Student: A phenylalanine in a loop of the target meets side chains from two helices of this 79-residue minibinder. The target is the heme ABC exporter ATP-binding protein CcmA from Bacillales.

Its sequence is: MIETKGLIKTIGDKVILRGVNLTIKKGESVAILGPNGAGKSTILKIIAGLMKATSGDVYIDGLNFKKDSYEMKKRIGFLAHNSFLYDHLTPLENLKFFGKLYGVSNIEEKAKELVNEVGLGFFIHDPVRSFSRGMLQRIAIARAIIHDPEILLFDEPHTGLDQEAIKLLNEVILKMKANGSTVIMVTHDFQQAVQTCDRVIIFRNGKIVEDLDNVKNNLALVTARYTEQVACL

The starting binder is: MSKKEYKKADKKAEKIVLKFLKKIKGDDDKDFEEFLKMLQKEARKELKDEDPEVAQTILKRAETLFYHFWIIGLDEELR

Predicted complex (target, then binder):
């Protein structure tokens, strides 16, 4: 269970989050929607331990970042917008480097398996400096899951991908969810949100304005509620 | 760049990151992006006499290493 209690985030004199309370049950898949600047990426980064709240707390199964940061981060697979890959290394070498930092057992075999699962088997020995954005994203997806995280945090993961990479990402999300992982995804893509997530949370001006359950494949509902809460004001 | 040159760049990037982590010891008020900007600034100072192409390579590798340390929590362990 992921829980936020009164999360406030101020950057300079701008208030980004205004006392956010959020509870996510183990095994849920949640999409966070809202306009730019609403606080979506900020709350995701705070849950990931990449950003500190100005006040309030985050708990993951009763652990918090103030006392248990390393243990909490080990449970998390985070997919950033920037890939941060070693461009002189191959897909396999990049994954082995990252897997070793997490202490992943059988890293050679697991890294090879993941390279194949993300459709890069033919390029497994090619340095990634020549890879397209979509190919780099596939490696970043594999990196995010190589340590079998309990929690997946995806920040705008579909943006800029071709249809094949979008399909791959959705398959990874659904597979990890089927295996019991908790998924939080920040996105502007309502179709991808309802295809992969059970629940939609809509942010506006640093607050949750909508919390919809049972949204799977219900684009019409999500679109209507978003328009009511965000676009009609 | 050759394989040998990349290994030298990796070693220099590691030195820059580890030195930076010690410099920010006790600073728990900043986010990853703020620290990344500070790392970039420090790295550019250390690399001002390097060939521009080599300096950019070392900088990019330092950013990559710092990101990996940060996302697993190792950055706090190494301070």
């Amino acid at each position: 269970m992921i829980e936020t209690k009164g999360l406030i985030k101020t950057i300079g004199d701008k208030v980004i989050l205004r006392g956010v309370n959020l509870t996510i049950k183990k095994g849920e898949s949640v999409a966070i929607l809202g306009p730019n600047g609403a606080g979506k990426s900020t709350i995701l980064k705070i849950i990931a331990g990449l950003m500190k709240a100005t006040s309030g707390d985050v708990y993951i199964d009763g652990l918090n970042f103030k006392k248990d940061s390393y243990e909490m981060k080990k449970r998390i697979g985070f997919l950033a917008h920037n890939s941060f890959l070693y461009d002189h290394l191959t897909p396999l070498e990049n994954l082995k480097f990252f897997g070793k930092l997490y202490g992943v057992s059988n890293i050679e075999e697991k890294a090879k398996e993941l390279v194949n699962e993300v459709g890069l088997g033919f390029f497994i020995h090619d340095p990634v400096r020549s890879f397209s954005r979509g190919m780099l994203q596939r490696i970043a997806i594999a990196r995010a899951i190589i340590h079998d995280p309990e929690i997946l945090l995806f920040d705008e993961p579909h943006t800029g991908l071709d249809q094949e990479a979008i399909k791959l990402l959705n398959e990874v999300i659904l597979k990890m969810k089927a295996n019991g992982s908790t998924v939080i995804m920040v996105t502007h893509d309502f179709q991808q949100a309802v295809q992969t997530c059970d629940r939609v949370i809509i942010f506006r001006n640093g607050k949750i304005v909508e919390d919809l359950d049972n949204v799977k494949n219900n684009l019409a509902l999500v679109t209507a509620r978003y328009t009511e809460q965000v676009a009609c004001l | 760049m050759s394989k040998k040159e990349y290994k030298k760049a990796d070693k220099k990037a590691e030195k820059i990151v580890l030195k930076f982590l010690k410099k920010i010891k006790g600073d728990d008020d900043k986010d990853f992006e703020e620290f990344l900007k500070m790392l970039q600034k420090e790295a550019r100072k250390e690399l001002k006499d390097e060939d521009p192409e080599v300096a950019q390579t070392i900088l990019k590798r330092a950013e990559t290493l710092f990101y990996h340390f940060w996302i697993i929590g190792l950055d706090e362990e190494l301070r």

How do they fit together?

Tutor: All structures and outcomes here are computed, not measured, so real binding may differ. That phenylalanine is target F84, contacted by binder F32 and L36 in helix 2 and Y67 in helix 3. Helix 3 also meets target Y86 and H88 and a hydrophobic patch including F98, L101 and Y102, while a binder loop reaches target K9 and K52. Each candidate is compared with the parent sequence, the best design so far.

Student: What does Y67V do to the binder?

Tutor: The predicted effect is strongly negative. The tyrosine rests against target A80 and F84, and with valine the binder has no reliable predicted placement. A short, branched side chain probably cannot replace the ring's broad surface.

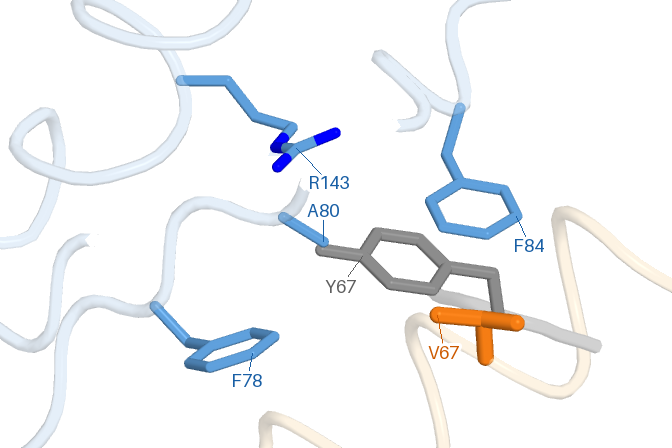
Y67V is shown with the old side chain in gray, the new one in orange, and target F78, A80, F84 and R143 in blue. These views use one predicted model apiece and draw its polar contacts as dashes; the discussion ignores those that don't recur across predictions.

Student: And Y67T?

Tutor: It is predicted to be deleterious. Again the complex is too uncertain to assign new contacts. Threonine has a hydroxyl, as tyrosine does, but is shaped like valine, which suggests that reach and ring surface are what matter beside target A80 and F84.

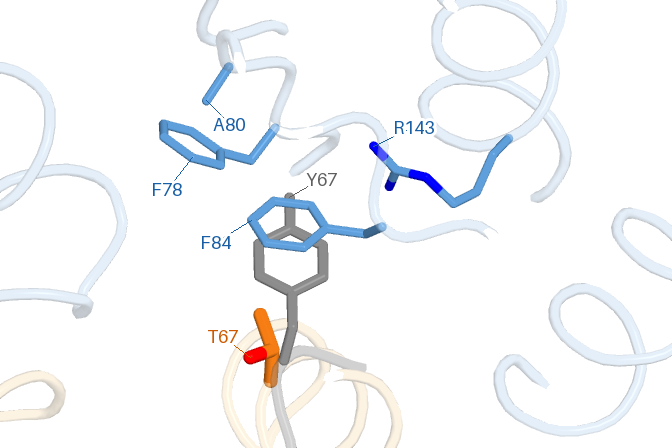
Y67T is shown near target F78, A80, F84 and R143.

Student: What about T64S, also in helix 3?

Tutor: That is predicted to be neutral, so the parent sequence stays. Threonine lies against target L85 and Y86. Serine, a methyl group smaller, gives up L85 but keeps Y86 and hydrogen bonds to the target backbone at F84, plausibly an even trade.

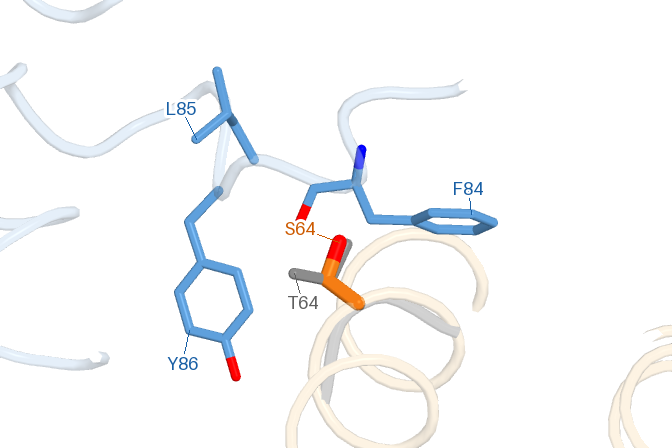
T64S appears beside target F84, L85 and Y86.

Student: How does I72M fare?

Tutor: Its predicted effect is negative. At the end of helix 3, isoleucine touches target F98, L101 and Y102, whereas methionine keeps only the latter two. Binder I71 also loses target F98, and binder F32 and Y67 lose target F84 and A80, respectively. Some contacts form elsewhere, but the longer, flexible chain seems to disturb the overall fit.

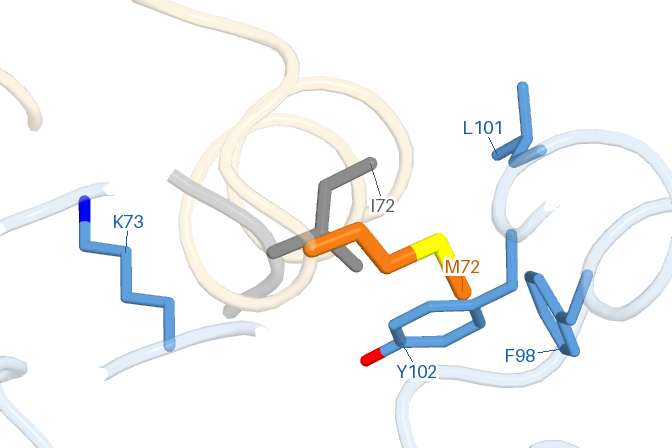
I72M is drawn with target K73, F98, L101 and Y102.

Student: What happens with the charge reversal E63R?

Tutor: The predicted effect is neutral. Both side chains only graze target F84 from helix 3, so charge appears to have little to act on here.

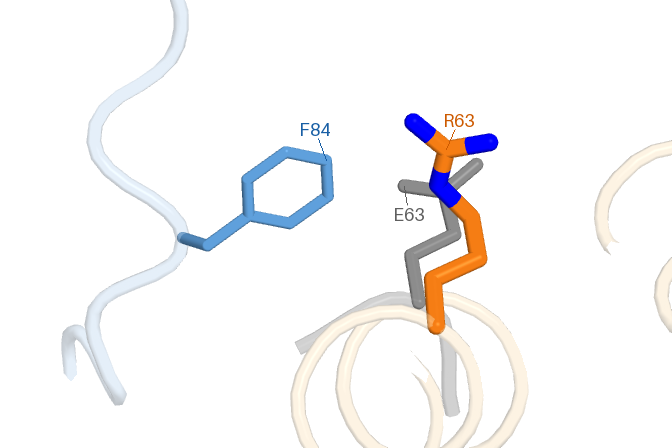
E63R is shown next to target F84.

Student: And K60H?

Tutor: This candidate is also predicted to be neutral. The lysine, in helix 3, hardly reaches target D87, while histidine hydrogen bonds to the backbone of target L85. A new hydrogen bond may gain little when both partners must give up bonds to water.

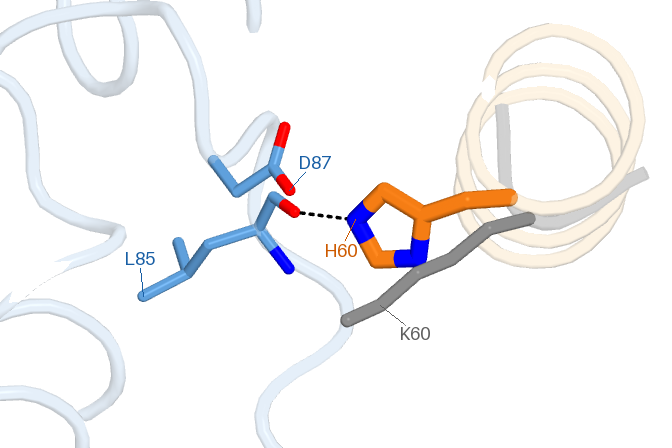
K60H appears with target L85 and D87.

Student: What does I72T do?

Tutor: It is predicted to be beneficial, and this candidate becomes the parent sequence. Threonine keeps isoleucine's contacts with target F98, L101 and Y102, and binder L74 now reaches target L101 too. Taken with the methionine result, this suggests that a compact, branched side chain lets neighboring residues settle onto the patch.

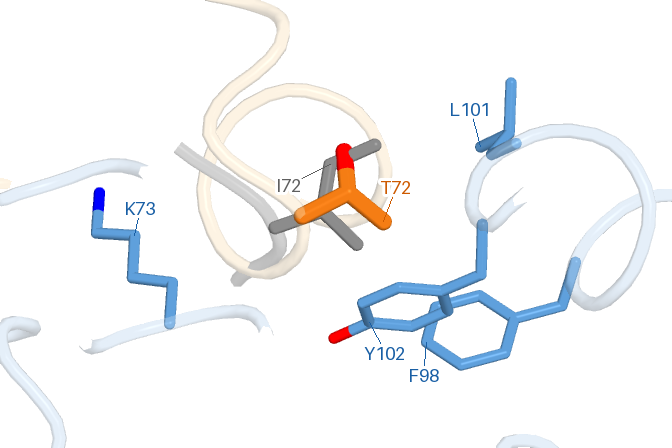
I72T is shown among target K73, F98, L101 and Y102.

Student: With T72 in the binder, what about R61K?

Tutor: The predicted effect is neutral. From helix 3, arginine contacts target Y86 and H88, with a hydrogen bond to H88 and a salt bridge to D87. Lysine keeps the Y86 contact and the hydrogen bond, while binder K60 takes over the salt bridge, which may explain the even result.

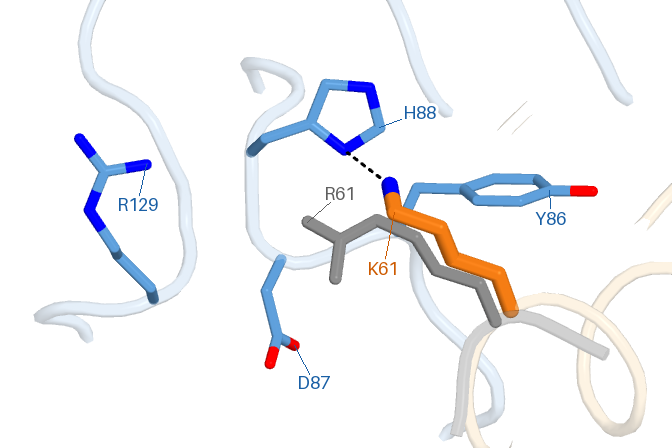
R61K is drawn with target Y86, D87, H88 and R129.

Student: How does Y67V behave in this parent sequence?

Tutor: It is predicted to be deleterious here too. Valine touches target F84 but lacks tyrosine's contact with A80. Binder H68 gains a contact with target F84, apparently without making up for the missing ring.

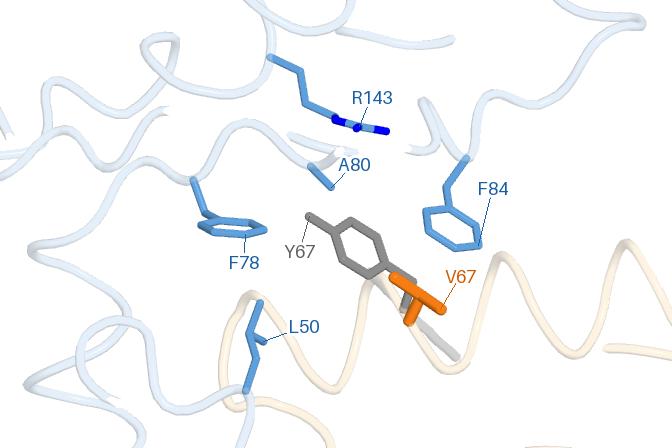
Y67V appears near target L50, F78, A80, F84 and R143.

Student: What about G73F, in the loop after helix 3?

Tutor: The predicted effect is negative. Glycine only brushes target Y70 and K73, while phenylalanine lies against both, plus target F65 and S69. Salt bridges also form elsewhere, so the contacts do not explain the result. Perhaps the turn needs backbone angles that glycine adopts more easily.

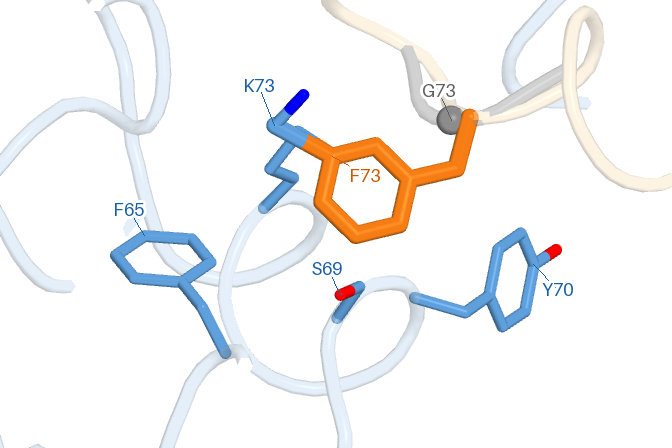
G73F is shown with target F65, S69, Y70 and K73.

Student: And D31I, in the loop before helix 2?

Tutor: That mutation is predicted to be deleterious. Aspartate sits against target M51 and K52, but isoleucine finds no lasting contact. Binder D29 picks up a salt bridge to target K9, while binder D75 loses one to target K73. A hydrophobic side chain probably suits this lysine-bearing edge poorly.

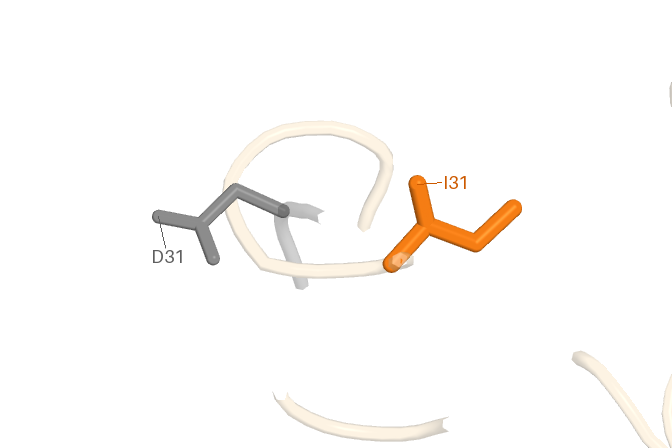
D31I is shown with the old binder laid onto the new pose and no target residue close enough to draw.

Student: What comes of R61S?

Tutor: The predicted effect is strongly positive, and R61S joins I72T in the parent sequence. Serine keeps only the contact with target Y86, giving up arginine's links to D87 and H88, and binder K60 pairs with target D87 instead. That pairing also appears with the neutral R61K, so it cannot explain the gain alone. A small residue may relieve crowding beside the target loop, or avoid the cost of immobilizing a long chain.

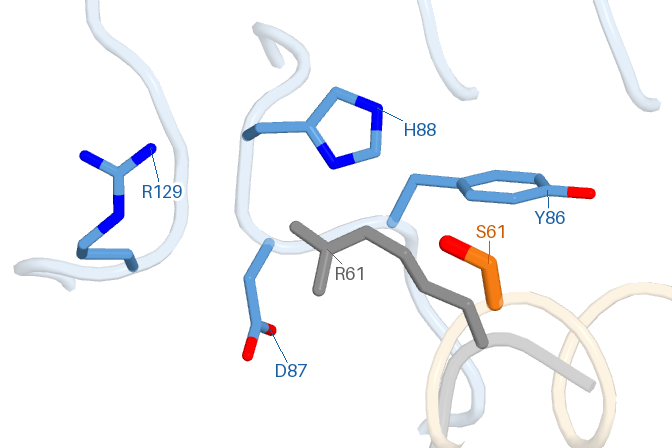
R61S appears beside target Y86, D87, H88 and R129.

Student: On that background, what does T64M do?

Tutor: It is predicted to be deleterious. In this parent sequence, threonine touches target F84, L85 and Y86 and hydrogen bonds to the L85 backbone. Methionine touches the same residues without that bond. Binder F32, S61 and H68 lose their packing with target F84, Y86 and R143, respectively, as though the added bulk displaces them.

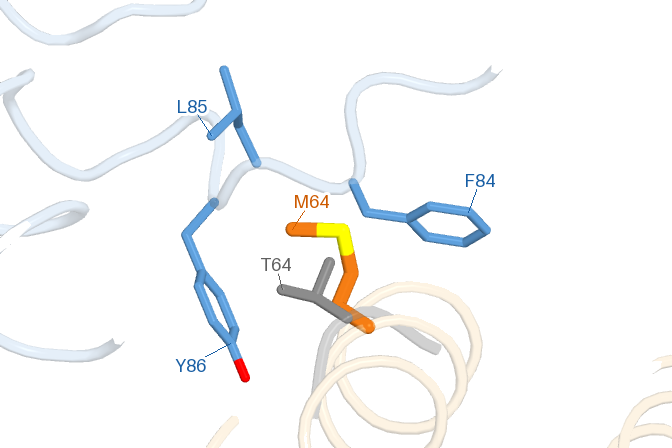
T64M is drawn with target F84, L85 and Y86.

Student: And T64W?

Tutor: Its predicted effect is negative as well. Tryptophan keeps target L85 and Y86 and extends to L89 and F97, but loses F84 and the backbone hydrogen bond. Since serine is tolerated in the starting binder, a small side chain with a hydroxyl seems to suit this position.

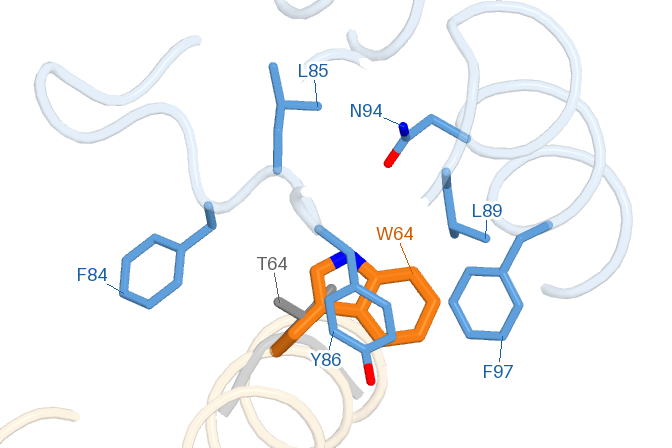
T64W is shown among target F84, L85, Y86, L89, N94 and F97.

Student: How about D31S?

Tutor: This candidate is predicted to be deleterious. Aspartate here forms a salt bridge with target K9, hydrogen bonds to the K52 backbone and touches M51. Serine retains only M51. With isoleucine also unfavorable, the likely requirement is the carboxylate, since polarity alone does not suffice.

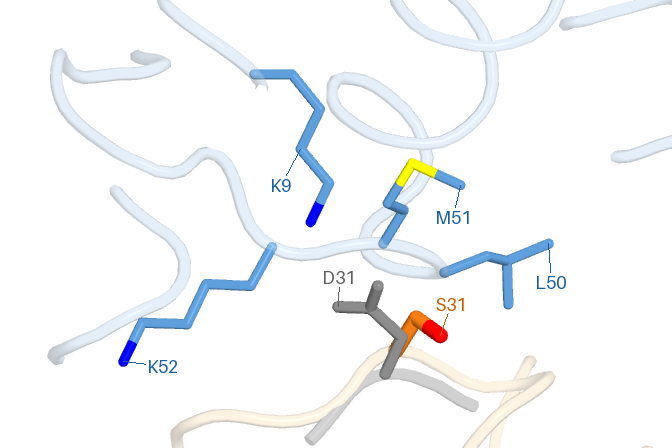
D31S appears with target K9, L50, M51 and K52.

Student: What is the effect of H68G, in helix 3?

Tutor: It is predicted to be beneficial and is carried into the parent sequence. Histidine contacts target F84, F97, F98, L101 and R143, hydrogen bonding to that arginine, whereas glycine only skims F98 and L101. Binder Y67 now rests against target R143. Glycine usually destabilizes a helix, but removing a bulky polar ring from a largely hydrophobic patch may let the surrounding residues fit better.

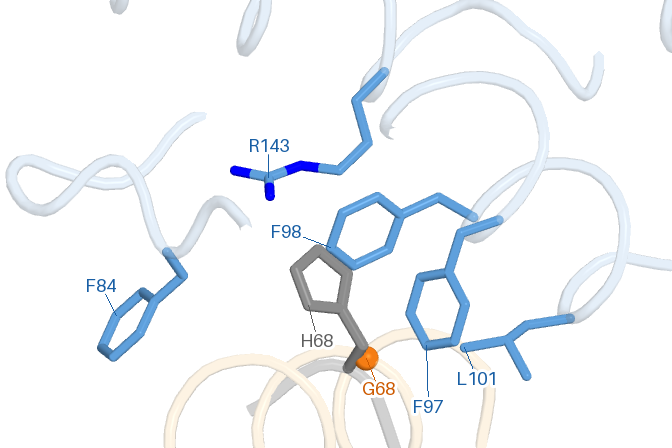
H68G is shown facing target F84, F97, F98, L101 and R143.

Student: And E63D?

Tutor: The predicted effect is neutral, and the mutation is not kept. Aspartate makes fuller contact with target F84 than glutamate does, yet an acid probably gains little from a phenyl ring. As with E63R, the position looks tolerant.

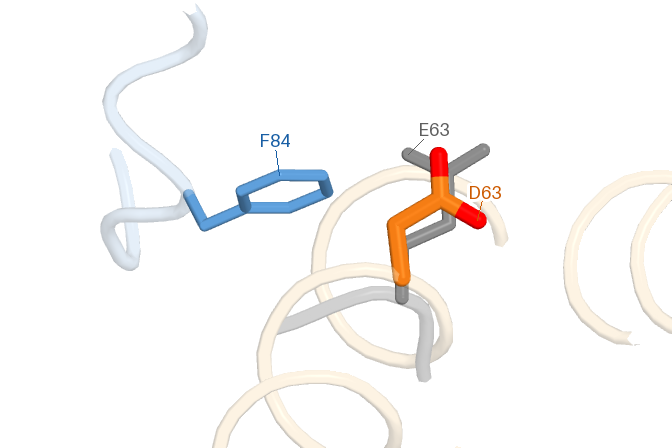
E63D is drawn beside target F84.

Student: Which candidate is best overall?

Tutor: The one carrying R61S+H68G+I72T, whose predicted effect relative to the start is strongly positive. Its interface is modelled with confidence.

Its sequence is: MSKKEYKKADKKAEKIVLKFLKKIKGDDDKDFEEFLKMLQKEARKELKDEDPEVAQTILKSAETLFYGFWITGLDEELR

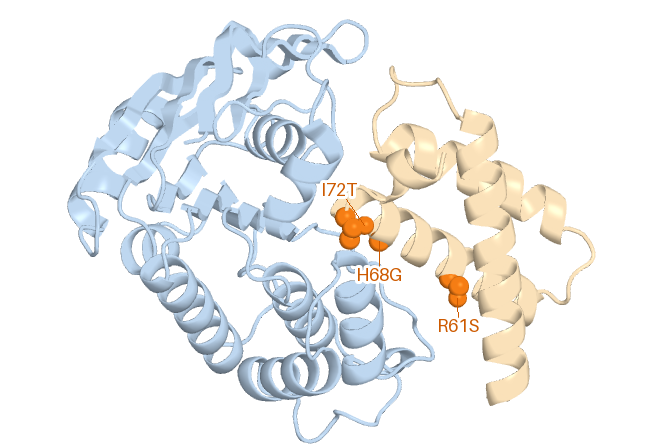
The whole final complex shows the target in pale blue and the binder in pale orange, with the R61S+H68G+I72T positions as orange spheres.

Student: So what does this target want from a binder?

Tutor: The predictions favor hydrophobic and aromatic packing around target F84, supplied by binder F32, L36 and Y67, with the tyrosine also reaching target A80 and R143. They favor a small hydroxyl residue at binder position 64 to bond with the target loop's backbone, and aspartate at binder position 31 to meet target K9 and K52. In the final model, binder L65, F69, I71, T72 and L74 cover the patch around target F97, L101 and Y102, and binder W70 lies on target L50, though most of these are not varied.

Along helix 3, the predictions prefer compact residues at three binder positions: serine at 61, glycine at 68 and threonine at 72. Position 63 accepts either charge. They argue against valine or threonine at 67, bulk at 64, methionine at 72, phenylalanine in place of glycine at 73, and losing the acid at 31. Above all, they favor a helix that fits closely against this surface, even when that means giving up individual side-chain contacts.